Client: A proline sits in a helix of chorismate lyase, with side chains from both helices of my minibinder gathered around it.

The target is: MTESAQWHKHLPSAWVHENPALAALMQAESLTAALKALAAPFSVRLLHLGAVAWQPHEAGFIELAAATPLHGREVLLCLDDVPVVWARSVCAAASPQWRDLLDCGTQPLGARLFGHDLPLQRTAFEYAPIANPQPGAAETVWMRRSAFDWQGEKLYLGEAFLPALAGFLTSSQSV

The starting binder is: SRLSKEEKEELKKEEEAEYRYMSSILEEAYEKGQIDEEEYEELVQLLASAYWNAILEIRRASR

Predicted starting complex, target first:
Amino acid sequence: MTESAQWHKHLPSAWVHENPALAALMQAESLTAALKALAAPFSVRLLHLGAVAWQPHEAGFIELAAATPLHGREVLLCLDDVPVVWARSVCAAASPQWRDLLDCGTQPLGARLFGHDLPLQRTAFEYAPIANPQPGAAETVWMRRSAFDWQGEKLYLGEAFLPALAGFLTSSQSV
Amino acid sequence: SRLSKEEKEELKKEEEAEYRYMSSILEEAYEKGQIDEEEYEELVQLLASAYWNAILEIRRASR
């Protein structure tokens, strides 16, 4: 009998010991800023903007009714044109404040969230292993989730860390 | 940059060695019951972040 996937407040300590660079990046407040700090060119590839369906874990996390119409933004964050993070932002379709912020095309959402004097509060990160959301992928990846609260209106943000990311964090070694 | 690539690689190796040493000290303290699981998990995460921030400083040659 298989239990449902559980969201954790912390990445597993044994995994962190073996993957300190990834763990540090996965704990960064602004993932966009953390990726831009790496040497490779950063870019955003827009996958979808508009109406979205709920994913299984989202409704309970931001406390919206399962039938609530949603507006969402799905992107790939890329280094050197290689996807390294899959990101999904979701709000109620009736939330004009969040819709205006999400309508940023390929601009980094983080720049809008943190670059303005907005009265935002953010939940602590939670982490879970999920199936890689990219088409045709078979492996499990780490996903983190959090929610922003803007005067009682919530934005869900889910970020899956894709396998190629590790290669951009590895230190070079002499042969 | 202000440091050669070889100097940067040596500094990164030193940071990794320090990280591994500190990780072993932290794990020993937890195994001996000197810190509880919540403290251990928090310190493990802080140590990883400190390590990576040091690596980023070396990459920027801003040491």

How do they meet?

Consultant: Every structure and outcome we discuss is a model's prediction rather than an experimental measurement. That proline is target P20, and binder Y19, A48 and Y51 rest against it. To one side, binder W52 covers target A21, A24 and L169. To the other, binder V44 lies against target S13, V16 and H17, while binder Y40 and Q45 hydrogen-bond to target H17 and H10, respectively.

Client: True or false: K12H/Y51A weakens predicted binding.

Consultant: True, it becomes far weaker. In the parent, meaning the best design so far, K12 touches target S171 and Y51 leans on target P20. The variant has no reliable placement, so its contacts are unknown. Aromatic rings stack well on proline, and losing one could be costly, but the two mutations can't be judged separately here.

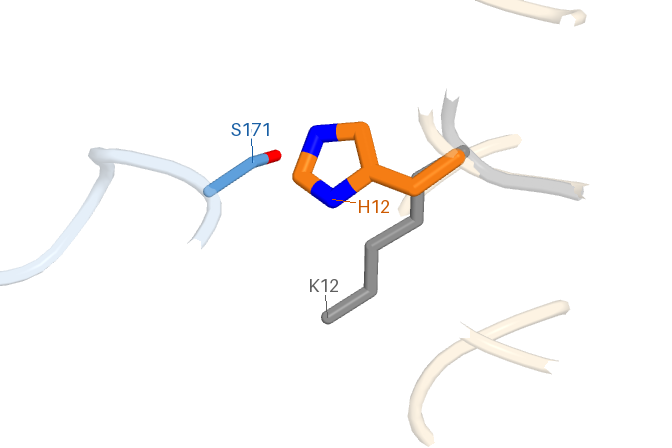
K12H near target S171, overlaid on the parent's pose, with the old side chain gray, the new one orange and the target residue blue. Each close-up shows one of several predicted models, with close polar atoms joined by dashes; the text goes by what most predictions agree on, which may be fewer bonds.

Client: Can the E9N/A48P variant out-bind the parent?

Consultant: No, it is predicted to fall far short. Binder E9 normally meets target S172, and binder A48 meets target P20, but this design finds no convincing pose. I suspect A48P, since proline lacks the backbone hydrogen that the middle of a helix needs, though E9N may contribute.

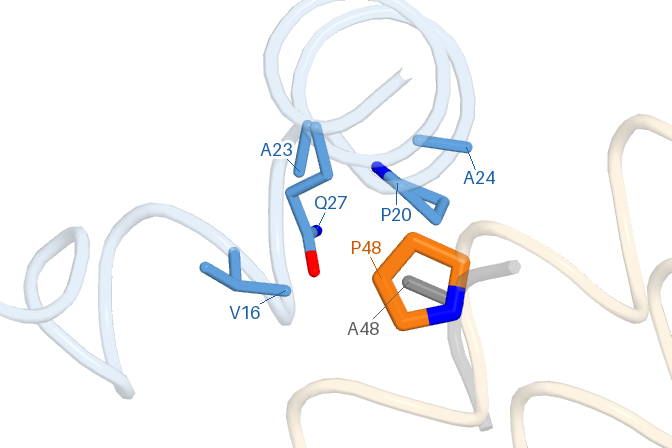
A48P on the parent's pose, with target V16, P20, A23, A24 and Q27.

Client: If we make V44Y/Q45G, do we lose affinity?

Consultant: Yes, computed affinity falls sharply. The parent's V44 fits against target S13, V16 and H17, and its Q45 hydrogen-bonds to target H10 and touches Q27. One mutation adds bulk and the other removes a side chain. With no dependable pose for the variant, either could be responsible.

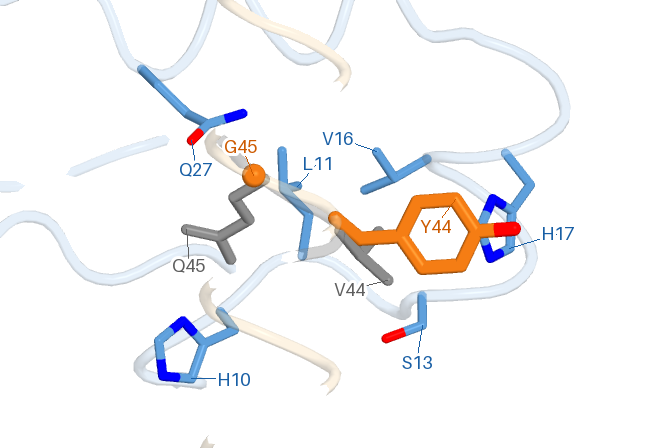
V44Y/Q45G on the parent's pose, among target H10, S13, V16, H17 and Q27.

Client: What is the expected outcome of K12H/L56M relative to the parent?

Consultant: Binding is likely much impaired. Binder K12 contacts target S171 in the parent, while binder L56 only grazes target A37 and L38. The variant can't be placed with confidence. K12H now appears in two poor designs, which makes it suspect, but each time it has a partner.

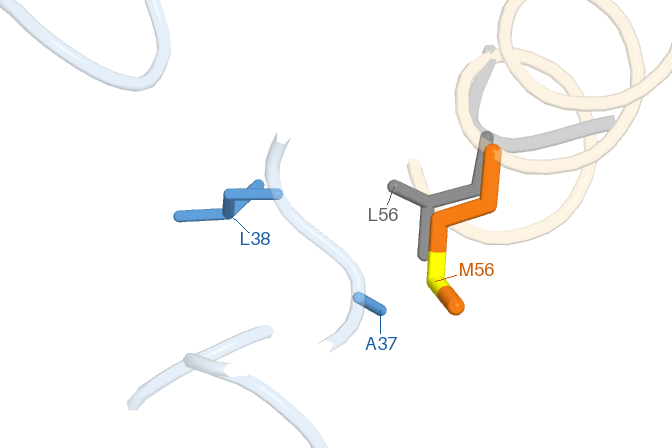
L56M overlaid on the parent's pose, beside target A37 and L38.

Client: True or false: K12R/E41Q makes this a weaker binder.

Consultant: False; predicted binding barely shifts, and the parent stays. Binder R12 only brushes target S171 and S174, where lysine rests on S171. Binder Q41 trades glutamate's contact with target H10 for a hydrogen bond to the backbone of target K9. The whole binder moves, pulling its V44 off target S13 and V16 and bringing its E16 onto target P20. The gains and losses may cancel.

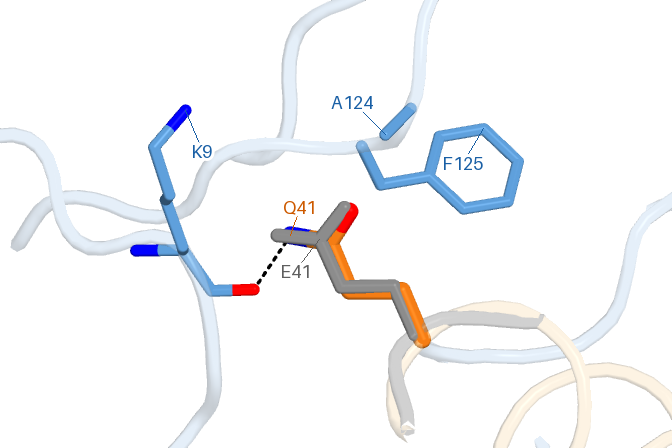
E41Q with target K9, A124 and F125, the parent laid onto the new pose.

Client: Can V44Y alone out-bind the parent?

Consultant: No, its modelled binding is far weaker. Valine nestles against target S13, V16 and H17, whereas tyrosine leaves the binder without a credible pose. I infer that the space is too tight for a large ring. This mutation is enough to account for the V44Y/Q45G result.

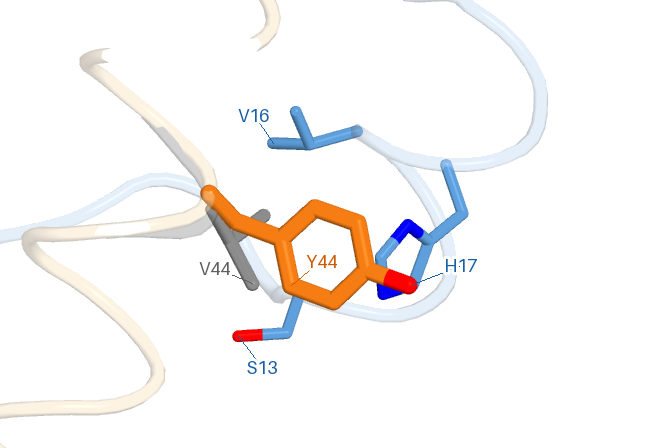
V44Y on the parent's pose, facing target S13, V16 and H17.

Client: If we make K12E, do we lose affinity?

Consultant: No, we are predicted to gain it, and K12E is carried forward. Lysine touches target S171, yet glutamate has no lasting contact with the target, so the contacts don't explain the gain. Reversing the charge might help through longer-range electrostatics, but that is conjecture.

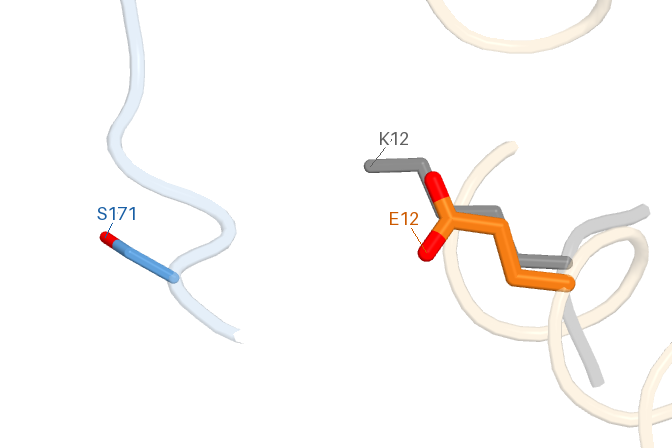
K12E beside target S171.

Client: How should E38Q/L56R compare with this new parent?

Consultant: Expect much weaker binding. Binder position 38 makes no stable contact either way. Binder R56 skims target A33 and A37, where leucine skims A37 and L38. The pose shifts, and binder Y19 swaps its hydrogen bond from the backbone of target V16 to Q27, while binder Y40 and V44 leave target S13. The cost may lie in that displacement.

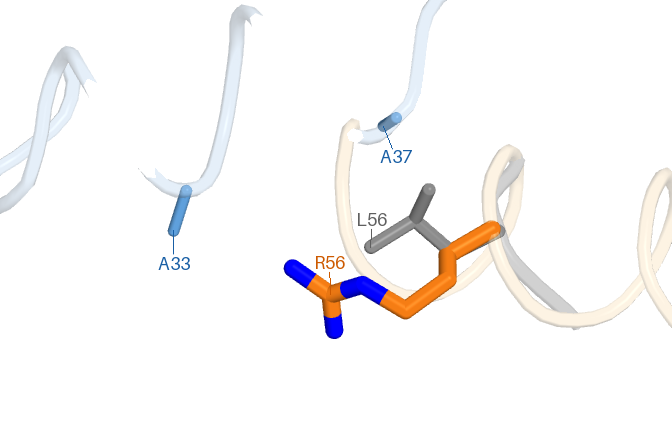
L56R near target A33 and A37, with the parent laid onto the new pose.

Client: True or false: Y19F/E57A weakens binding.

Consultant: False; computed binding hardly changes, so neither mutation is kept. Lacking the hydroxyl, binder F19 loses the hydrogen bond to the backbone of target V16, but its ring lies against target H17 as well as P20. Binder position 57 has no steady contact before or after. The hydroxyl looks dispensable, perhaps because ring packing compensates.

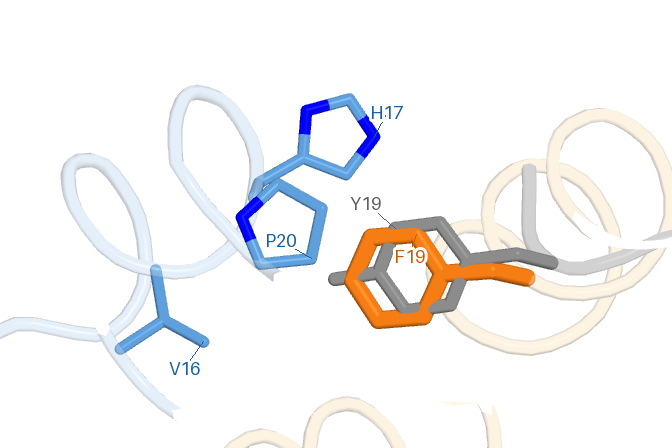
Y19F with target V16, H17 and P20.

Client: Can Q45Y/L56Y out-bind the parent?

Consultant: No, the prediction puts it far behind. It gives up binder Q45, which hydrogen-bonds to target H10, and binder L56, which lightly touches target A37 and L38. No trustworthy pose emerges. Either new ring might crowd the interface.

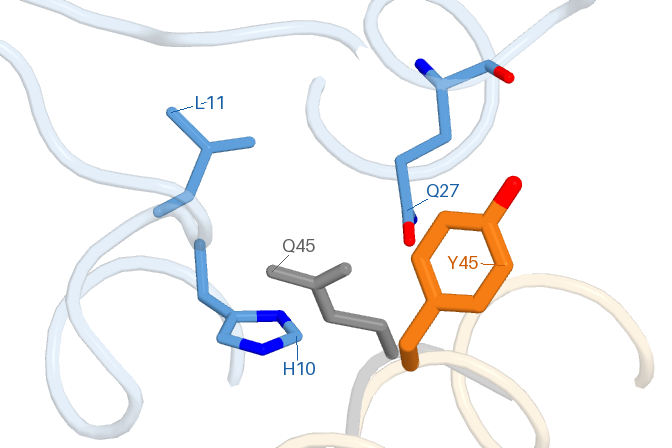
Q45Y on the parent's pose, with target H10, L11 and Q27.

Client: Does E38Y/E41Q cost us affinity?

Consultant: Yes, predicted affinity drops steeply. Binder Y38, like the glutamate it replaces, has no settled contact, and position 41 moves from target H10 to A124. As the binder shifts, its Y40 and V44 lose target S13. E41Q also appears in an earlier tie with a shifted pose, so I can't blame it or the movement alone.

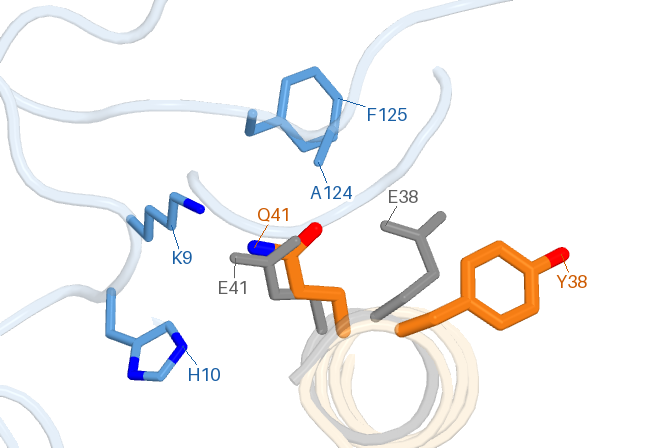
E38Y/E41Q with target K9, H10, A124 and F125, the parent laid onto the new pose.

Client: What should we expect from Q45G/S49V?

Consultant: Binding is likely improved, and this becomes the parent, with K12E retained. Binder G45 loses glutamine's hydrogen bond to target H10, but its backbone bonds to target Q27. Binder V49 sits against target A24 and Q27, which serine scarcely reaches, and binder E42 picks up target H10. Valine's methyl groups plausibly suit the small, nonpolar alanine, though this pair doesn't isolate their effect.

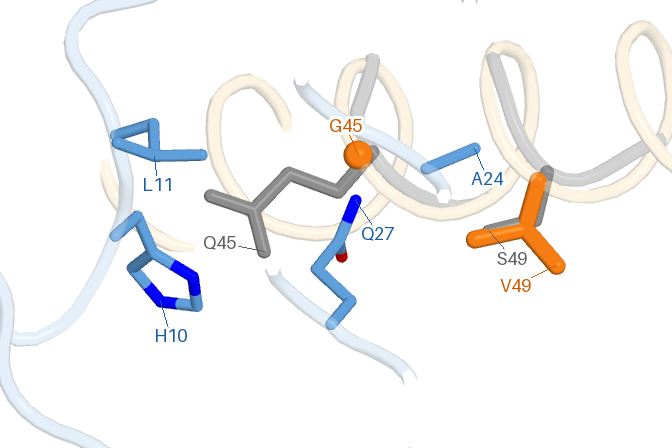
Q45G/S49V with target H10, L11, A24 and Q27.

Client: True or false: E41L/V49A gives a weaker binder.

Consultant: True, far weaker in the prediction. The parent's E41 lies on target H10 and its V49 on target A24 and Q27, while the variant's placement is uncertain. Alanine may be too short to preserve valine's packing, and leucine may suit the polar histidine less well than glutamate does.

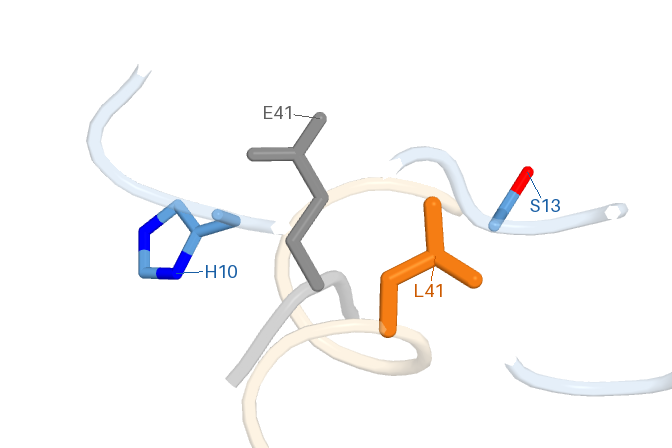
E41L near target H10 and S13.

Client: Can E41P/A48L bind more tightly than the parent?

Consultant: No, it is expected to fall well short. Binder E41 and A48 meet target H10 and P20, respectively, and their replacements yield no reliable pose. Proline could distort the binder's second helix, and leucine could overfill the space beside target P20.

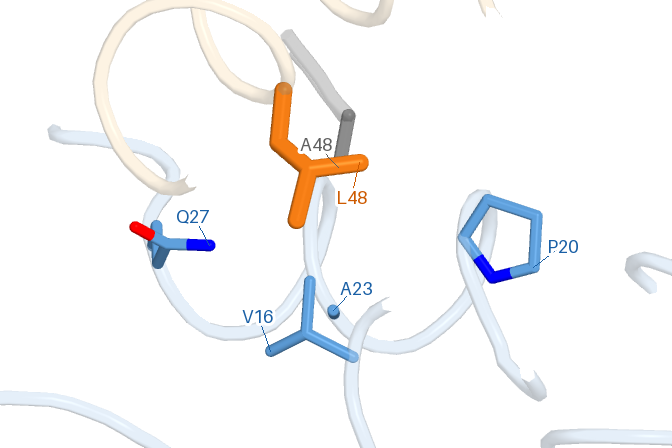
A48L among target V16, P20, A23 and Q27.

Client: If we make E41N/V44Q, do we lose affinity?

Consultant: Yes, modelled affinity falls a long way. Binder N41 keeps the contact with target H10 and adds a hydrogen bond to S13. Binder Q44 still touches target S13 but loses valine's contact with V16. Together with V44Y, this suggests position 44 needs a compact, nonpolar side chain, although E41N may share the blame.

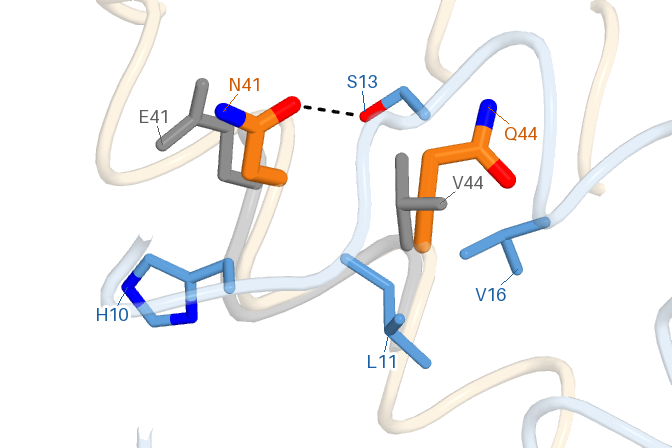
E41N/V44Q with target H10, L11, S13 and V16.

Client: Give me the expected outcome of Y19F/Y40Q.

Consultant: Binding is likely stronger, and both mutations are carried forward. Binder F19 spreads across target V16, H17 and P20, where the parent's tyrosine meets only P20. Binder Q40 keeps tyrosine's contact with target S13. New hydrogen bonds join binder S23 to target H17 and the backbone of binder E41 to target S13, which binder V44 no longer touches. Y19F gives only a tie in the earlier pairing, so the gain may depend on Y40Q or on the changed parent.

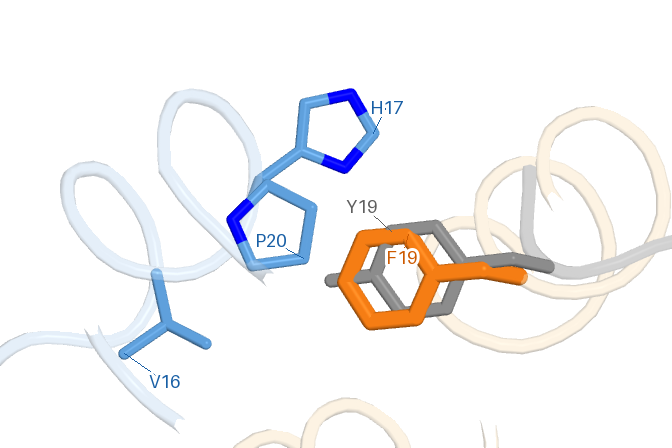
Y19F beside target V16, H17 and P20.

Client: True or false: the reversal G45Q weakens binding.

Consultant: False; predicted binding is about level, and G45 stays. Glutamine keeps the backbone hydrogen bond to target Q27, adds bonds to Q27 and the backbone of target L11, and touches target H10. The cost of ordering a flexible side chain and stripping away its water may offset those additions. The tie also points to S49V as the likelier source of the Q45G/S49V gain.

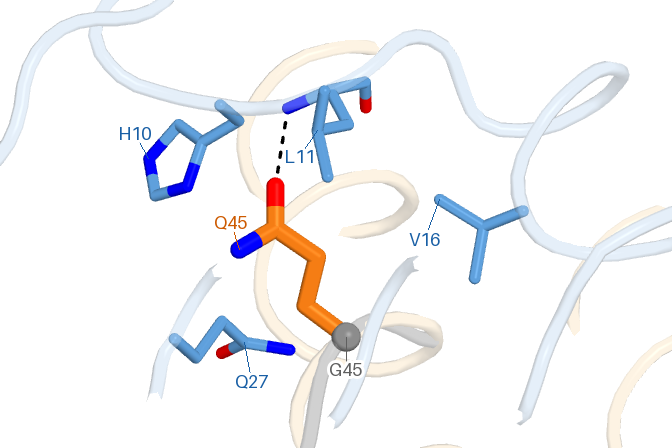
G45Q with target H10, L11, V16 and Q27.

Client: Can Y51F out-bind the parent?

Consultant: No, they tie in the prediction, so Y51 remains. Phenylalanine keeps tyrosine's contact with target P20 and also reaches A21. The ring seems to do the work against the proline, with little help from the hydroxyl.

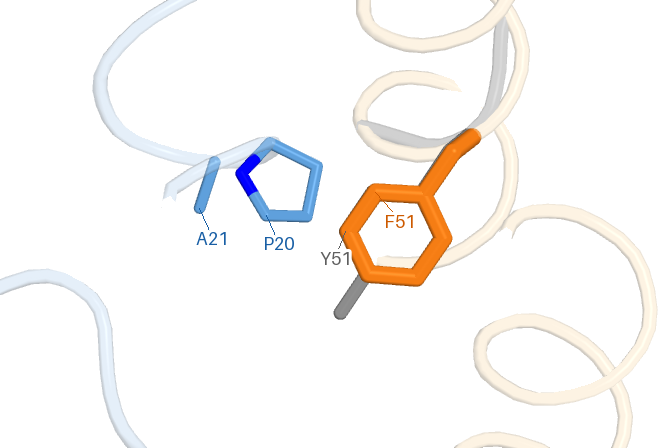
Y51F beside target P20 and A21.

Client: If we make L46N, do we lose affinity?

Consultant: No, computed affinity holds about steady, and the parent is unchanged. Leucine and asparagine both merely graze target Q27, which probably explains why a polar replacement matters so little here.

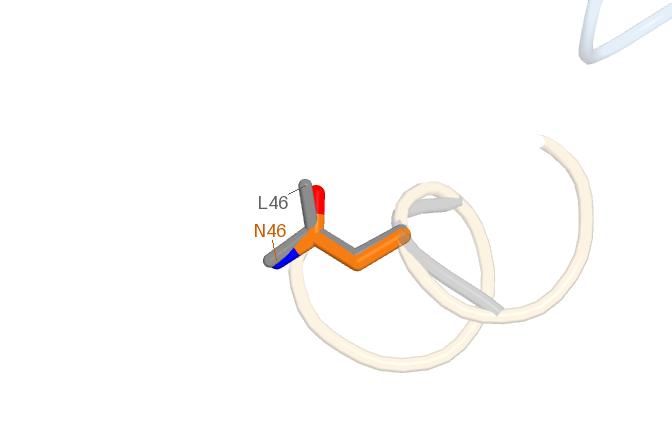
L46N, with no target residue close enough to be drawn.

Client: Which design is best overall?

Consultant: The one carrying K12E/Y19F/Y40Q/Q45G/S49V. It is predicted to bind far better than the starting design, and its interface is modelled with confidence.

Its sequence is: SRLSKEEKEELEKEEEAEFRYMSSILEEAYEKGQIDEEEQEELVGLLAVAYWNAILEIRRASR

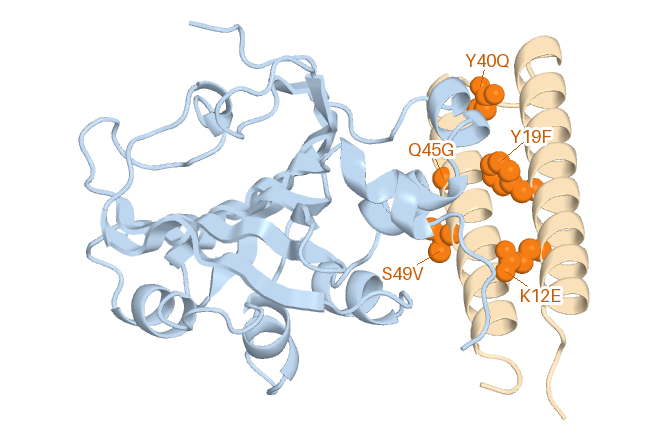
The final complex, with the target pale blue, the binder pale orange and the side chains that differ from the start as orange spheres.

Client: So what does this target want from a binder?

Consultant: The predictions favor a closely fitted, nonpolar face around target P20. That means aromatic rings at binder positions 19 and 51, with phenylalanine at 19 and either tyrosine or phenylalanine at 51. Compact side chains complete the face: binder V44 on target V16, binder A48 on target P20, and binder V49 on target A24 and Q27. Binder W52 covers target A21, A24, L25, L38 and L169, although no mutation tests it.

Polar side chains are favored at the rim, where binder Q40, E41 and E42 meet the target's H10 to S13 stretch and binder S23 hydrogen-bonds to target H17. Binder R59, also untested, bonds to the backbone of target L169 and S171. Glutamate is preferred to lysine at binder position 12, position 45 accepts glycine or glutamine, and position 46 accepts leucine or asparagine.

The clearest thing to avoid is tyrosine at binder position 44. On the weaker evidence of paired mutations, the predictions also disfavor glutamine there, proline in the second helix, a large side chain at 48, a ring at 45, replacing L56, and trimming 49 or 51 to alanine.